The target is a response regulator receiver from Pelagibacterium, possibly a single domain of the full protein.

Target sequence: MLQRKDAPLILVVEDEPLVRLDITLAMVDAGFSVIEVPDAEQAIELLETRGSIGLVFTDVELAGELNGFDLARTVKERWPHIPVLVTSGRAAPRADIADSFIPKPYDPNAVISQARALAA

Starting minibinder sequence: MSDEEEYAYYVELYFTALEEYMEMFEERVRKKGGWSEELFEDFMRRLEKAYAYFLRVIEKIEARMQ

In silico complex, binder last:
């Protein structure tokens, strides 16, 4: 009950609508507040306009001009306080790009567990 | 955000995501050359999963509103 009001705000970045919905709802069920967007460009716009985002969870494979590695790099450069958790079906990023990596296919509980550890 | 606003938000989120998924599924059917039992089973499995998460979230919000 107390988690909802003081829960960290998670930015979820995923271009596939049911995947985005599934992880969003799973994290909300676990007690997080979530904002979801379909691409890195919208994620950056939110980061520029909101001061309360506590973690970014992003798929590397995104539609649009920027992929999830581009987003993670941007977050590390411009908002270094915000941890970035990355998922991909491909190779893990270098450690200096993302704070944690979850290979696909992922269990939502693994994302939730890492988000609890990383989010301030 | 009030419980009532949160409820409305997740209802809208769910139906918006369903609409987008239906559009993507229609495109996938066109690319595969038509409907098949395999495509239908995958479609239904994904919808059932999304609905299950949706219900769990909504039921928790409804419980708080009582």
């Amino acid at each position: 009950m107390l988690q909802r009001k003081d829960a960290p705000l998670i930015l979820v970045v995923e271009d596939e609508p049911l995947v985005r919905l599934d992880i969003t709802l799973a994290m909300v069920d676990a007690g997080f507040s979530v904002i979801e967007v379909p691409d890195a460009e919208q994620a950056i716009e939110l980061l520029e306009t909101r001061g309360s985002i506590g973690l970014v969870f992003t798929d590397v494979e995104l539609a649009g001009e920027l992929n999830g590695f581009d987003l993670a790099r941007t977050v590390k450069e411009r908002w270094p306080h915000i941890p970035v958790l990355v998922t991909s079906g491909r190779a893990a990023p270098r450690a200096d790009i993302a704070d944690s990596f979850i290979p696909k296919p992922y269990d939502p509980n693994a994302v939730i567990s890492q988000a609890r550890a990383l989010a301030a | 955000m009030s419980d009532e606003e949160e409820y409305a938000y997740y209802v809208e989120l769910y139906f918006t995501a369903l609409e987008e998924y239906m559009e993507m599924f229609e495109e996938r059917v066109r690319k595969k050359g038509g409907w098949s039992e395999e495509l239908f089973e995958d479609f239904m499995r994904r919808l059932e999963k999304a609905y299950a998460y949706f219900l769990r979230v909504i039921e928790k919000i409804e419980a708080r509103m009582q």

Every structure and every effect on binding described here is predicted by computation rather than measured.

Round 1 makes the edit Y21Q in the binder's first helix, and the result is a predicted gain. Tyr21 rests against the target's Leu18. Gln21 keeps that contact, reaches the target's Glu16 and Pro17, and forms hydrogen bonds to Glu16 and the Leu18 backbone. Elsewhere, binder Arg28 gains a salt bridge to Glu16, and binder Arg46 and Leu47 meet Leu18. The slimmer amide probably suits this partly polar spot and lets its neighbours settle closer. This variant becomes the incumbent, the design on which further edits are made.

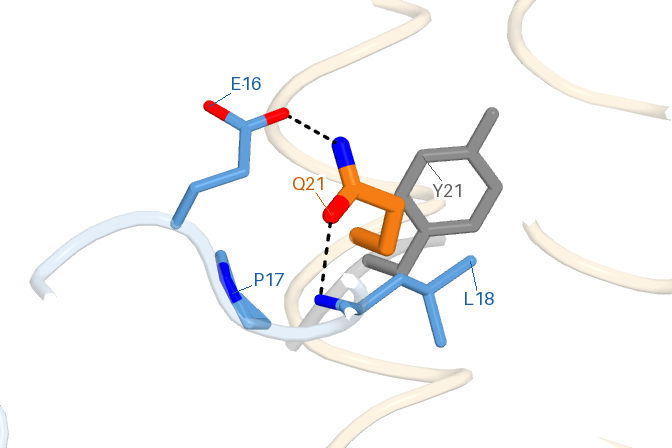
Y21Q, with the old side chain in gray, the new one in orange and target residues Glu16, Pro17 and Leu18 in blue. Throughout, dashed lines are the polar contacts of just the one model drawn; only those that persist from model to model count as bonds in the text.

In round 2, R46F in the second helix is predicted to weaken binding greatly. Arg46 lies against the target's Leu18, whereas the phenylalanine variant cannot be placed reliably on the target. A rigid, nonpolar ring may fit poorly here, even beside a leucine. Arg46 stays.

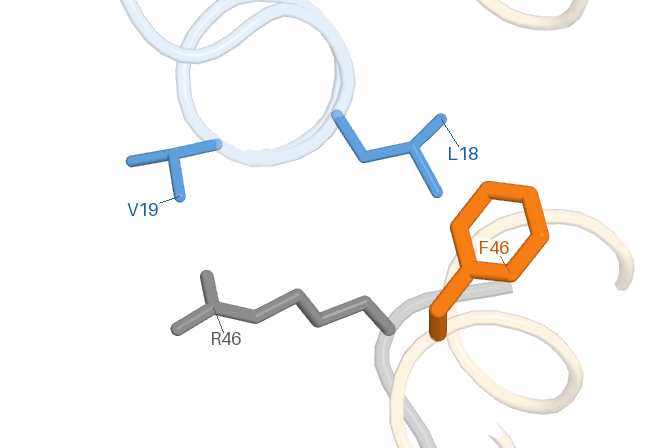
R46F laid onto the incumbent's pose, beside target Leu18 and Val19.

Round 3 tries L13H in the first helix, and predicted affinity is lower. Leu13 makes a hydrophobic contact with the target's Leu21; with histidine, the binding arrangement becomes uncertain. A polar ring is plausibly a poor partner for that leucine, and the edit is dropped.

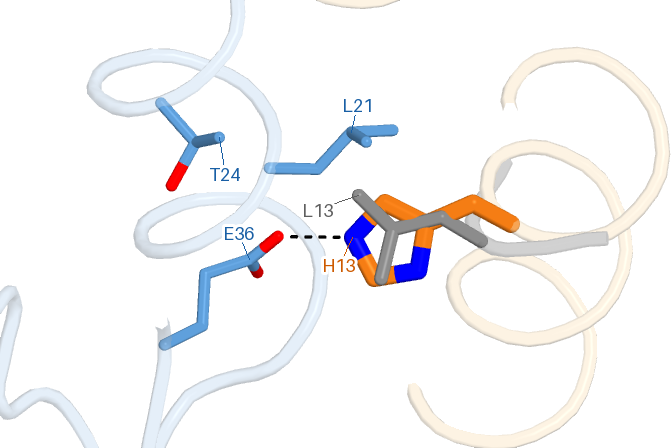
L13H with target Leu21, Thr24 and Glu36.

Round 4 tests L13I at the same position, for a predicted loss. Ile13 still meets the target's Leu21 and also touches its Glu36. However, binder Tyr10 loses contact with target Leu25, and binder Gln21 parts from target Glu16, giving up that hydrogen bond. Branching next to the backbone may shift how the helix sits, so matching hydrophobicity appears insufficient. The incumbent keeps Leu13.

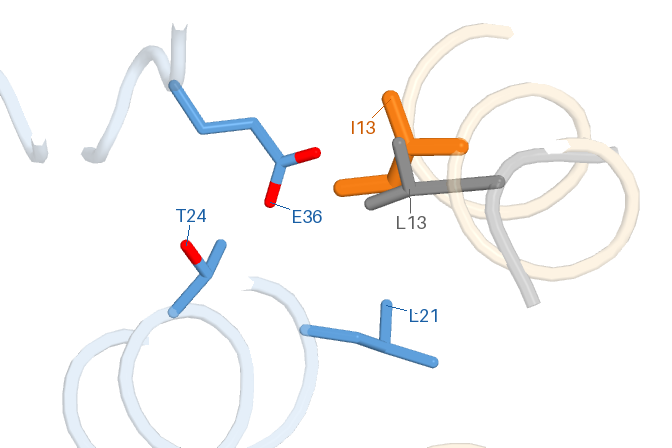
L13I with target Leu21, Thr24 and Glu36.

With M24Q in the first helix, the round 5 variant is expected to be a much weaker binder. Met24 leans on the target's Pro17, and no dependable complex emerges for glutamine. A neutral amide may sacrifice nonpolar contact with the proline ring while offering too little in return. The edit is discarded.

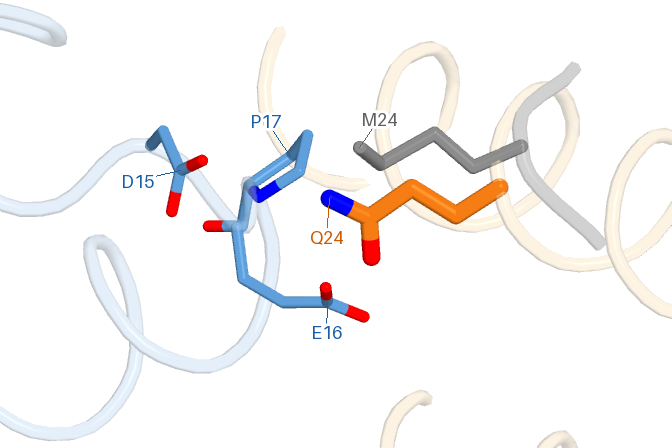
M24Q overlaid on the incumbent's pose, near target Asp15, Glu16 and Pro17.

Round 6 brings F54M in the second helix and a predicted loss. Phe54 only grazes the target's Leu25, yet the methionine variant has no clear placement on the target. So light a contact does not explain the result, though the ring might help brace the binder's helices. Phe54 is retained.

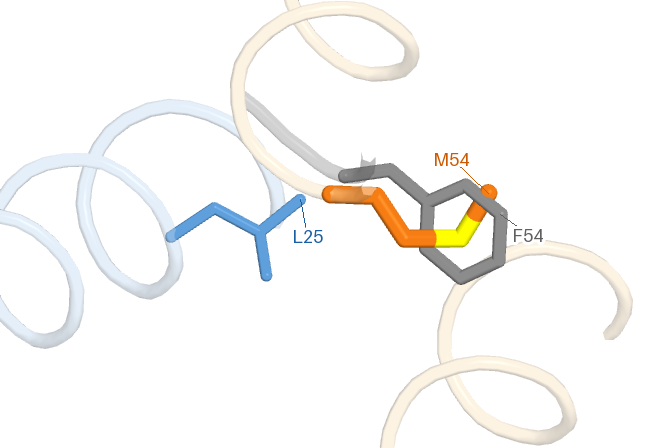
F54M beside target Leu25.

In round 7, Y14F in the first helix is predicted to strengthen binding greatly. Both rings sit against the target's Leu21, and the variant adds a contact between binder Ala50 and target Asp22. The edit removes only a hydroxyl. Burying such a group without a hydrogen-bond partner is costly, which may be why the plain ring does better beside leucine. Phe14 joins Gln21 in the incumbent.

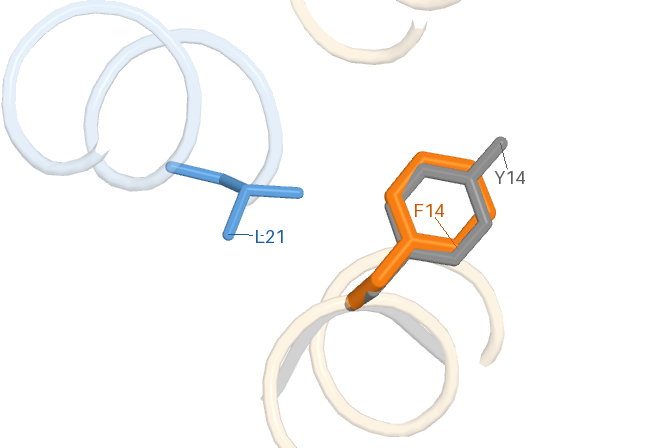
Y14F beside target Leu21.

Round 8 makes the edit L13Y, and predicted affinity is far lower. Leu13's contact with target Leu21 gives way to a complex too uncertain to interpret. Since histidine, isoleucine and tyrosine all fall short, this position seems to need leucine's shape as well as its nonpolar character. The incumbent is unchanged.

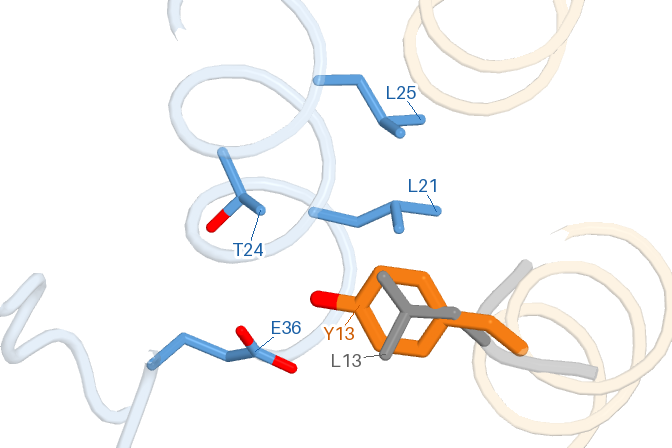
L13Y laid onto the incumbent's pose, with target Leu21, Thr24, Leu25 and Glu36.

R56L, in the second helix, gives a large predicted loss in round 9. Arg56 lies against the target's Asp29, with which it forms a salt bridge in the starting design. The leucine variant finds no convincing position on the target. Replacing a positive side chain with a hydrocarbon next to a carboxylate is probably unfavorable, and Arg56 remains.

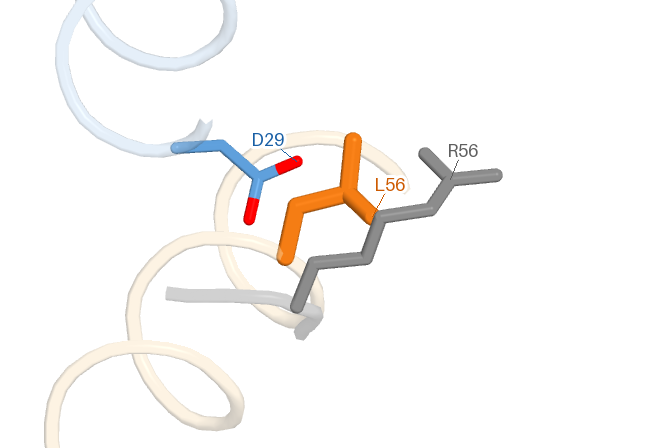
R56L overlaid on the incumbent's pose, next to target Asp29.

Round 10 tries F54I, which is expected to make a much weaker binder. Phe54 again only brushes target Leu25, and the variant's binding mode is unresolved, so the contacts offer little explanation. Two nonaromatic replacements now fare worse, suggesting that the ring matters, perhaps for the binder's own packing. The edit is not kept.

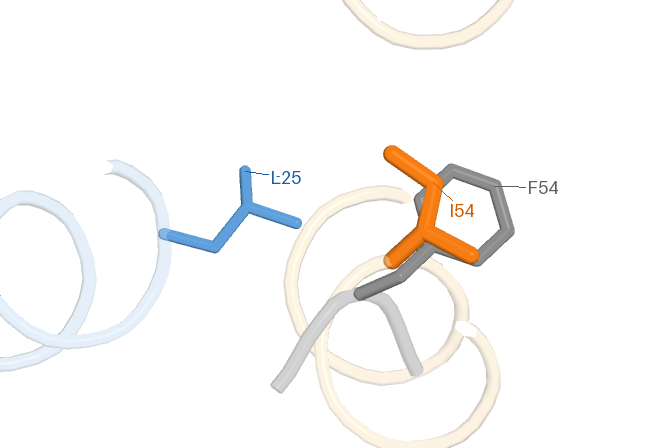
F54I beside target Leu25.

In round 11, Y53R in the second helix yields a predicted gain. Tyr53 touches the target's Leu25, Ala26 and Pro108. Arg53 gives up Pro108, keeps the others and lies along target Asp22, forming a salt bridge with its side chain and a hydrogen bond to its backbone. Arginine's long stem and charged tip seem to suit this mixed nonpolar and acidic patch. Binder Ala50 also gains contact with target Leu18, while binder Met1, Tyr10 and Gln21 lose their packing against target Leu2, Val28 and Glu16, respectively. Arg53 is carried forward.

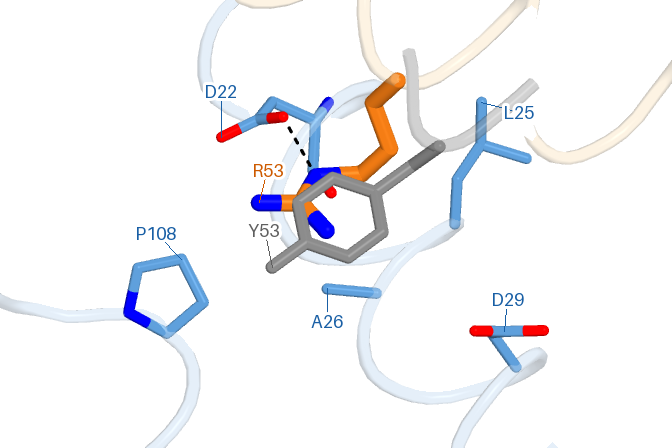
Y53R with target Asp22, Leu25, Ala26, Asp29 and Pro108.

Round 12 introduces V57F, one turn along the second helix, and predicted affinity is higher. In the incumbent, Val57 reaches only the target's Leu25, whereas Phe57 spans Leu25, Val28 and Asp29. Binder Lys49 also meets target Asp22, and binder Phe54 settles against Leu25. The larger side chain probably covers surface that valine leaves open. This variant becomes the incumbent.

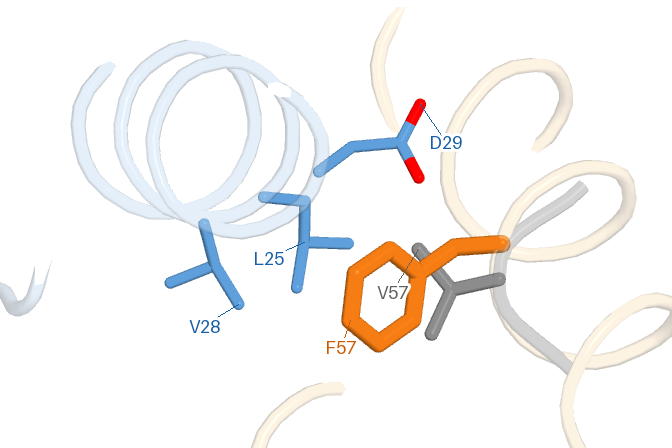
V57F with target Leu25, Val28 and Asp29.

Y10F, in the first helix, leaves predicted affinity about the same in round 13. Tyr10 contacts the target's Leu25; Phe10 does so too and adds its Leu2. Unlike the hydroxyl at binder position 14, this one appears to cost little, so the same chemical change can matter very differently one turn apart. The incumbent keeps Tyr10.

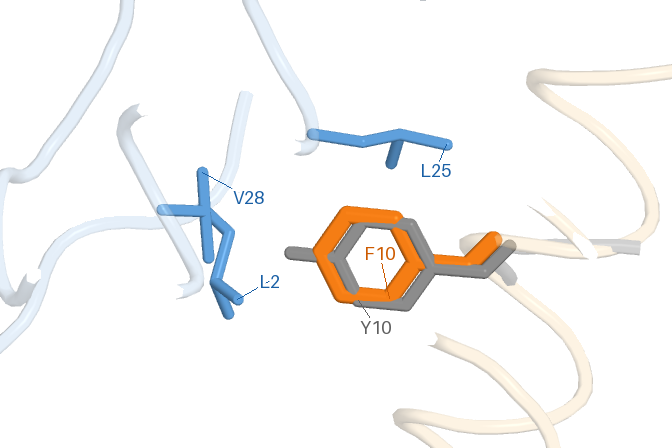
Y10F with target Leu2, Leu25 and Val28.

Round 14 tests R46N, with no appreciable change in predicted binding. By now Arg46 touches the target's Glu16, Leu18 and Val19 and forms a salt bridge with Glu16. Asn46 retains only the Leu18 contact. The bridge therefore looks dispensable, and the earlier predicted loss with phenylalanine more likely reflects the ring's bulk or hydrophobicity than the missing charge. Arg46 stays.

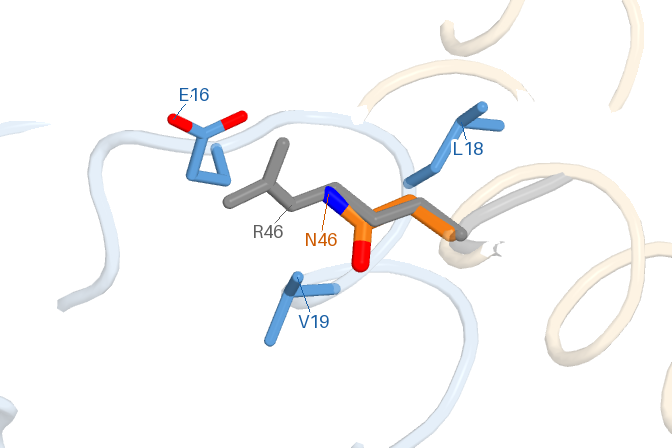
R46N with target Glu16, Leu18 and Val19.

In round 15, the M24R variant is expected to bind about as well as the incumbent. Arg24 preserves methionine's contact with target Pro17 and adds salt bridges to the target's Asp15 and Glu16, along with a hydrogen bond to the Asp15 backbone. These interactions may just repay the cost of drawing charged groups out of water, a compensation that the shorter, neutral glutamine perhaps lacks. Met24 is retained.

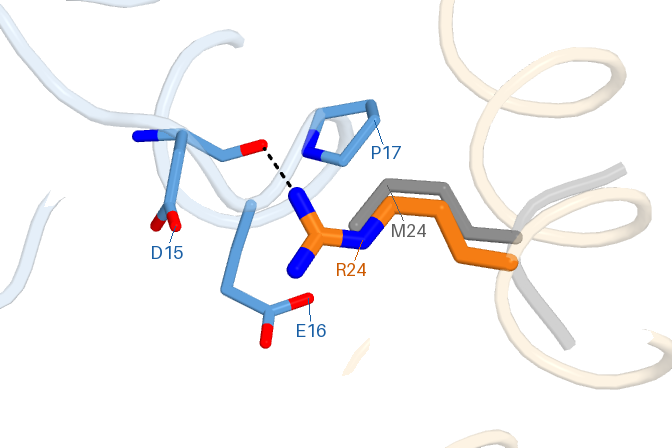
M24R with target Asp15, Glu16 and Pro17.

Round 16 makes the edit E20L in the first helix, and the predicted effect is roughly neutral. Glu20 touches the target's Pro17 and forms a salt bridge with the target's Arg20. Leu20 keeps the proline contact and loses the bridge. Either that charge pair contributes little, or leucine's nonpolar surface makes up for it. The incumbent stands.

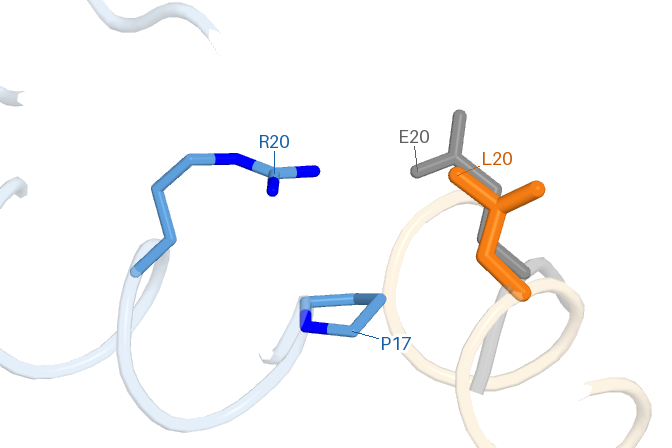
E20L with target Pro17 and Arg20.

The best design overall is the round 12 variant, which carries Y14F, Y21Q, Y53R and V57F and is expected to be a much stronger binder than the starting design.

Final sequence: MSDEEEYAYYVELFFTALEEQMEMFEERVRKKGGWSEELFEDFMRRLEKAYARFLRFIEKIEARMQ

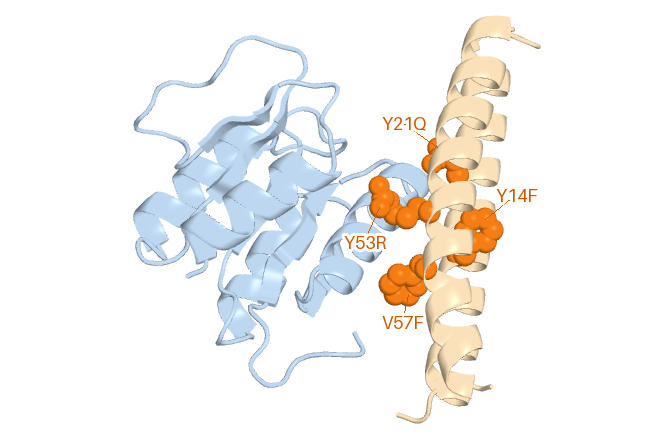
The whole final complex, with the target in pale blue, the binder in pale orange and the side chains that differ from the start as orange spheres.

Against this target, the predictions favor a binder that covers the nonpolar strip of Pro17, Leu18, Leu21, Leu25 and Val28 with well-fitted side chains. Target Leu21 is best served by leucine at binder position 13 and phenylalanine at 14, the latter giving the only large predicted gain from a single edit. Around target Leu25 and Val28, the favored choice is phenylalanine at binder positions 54 and 57, while position 10 accepts tyrosine or phenylalanine.

Along the acidic border of that strip, the predictions favor polar side chains that also pack: binder Gln21 at target Glu16 and the Leu18 backbone, binder Arg53 at target Asp22, and binder Arg56 near target Asp29. Binder Lys60 also pairs with Asp29, though no edit tests it. Salt bridges alone are a poor guide, since edits that add them at binder position 24 or remove them at 20 or 46 leave predicted affinity about level.

The binder changes to avoid, according to the predictions, are histidine, isoleucine or tyrosine at 13, glutamine at 24, phenylalanine at 46, methionine or isoleucine at 54, and leucine at 56.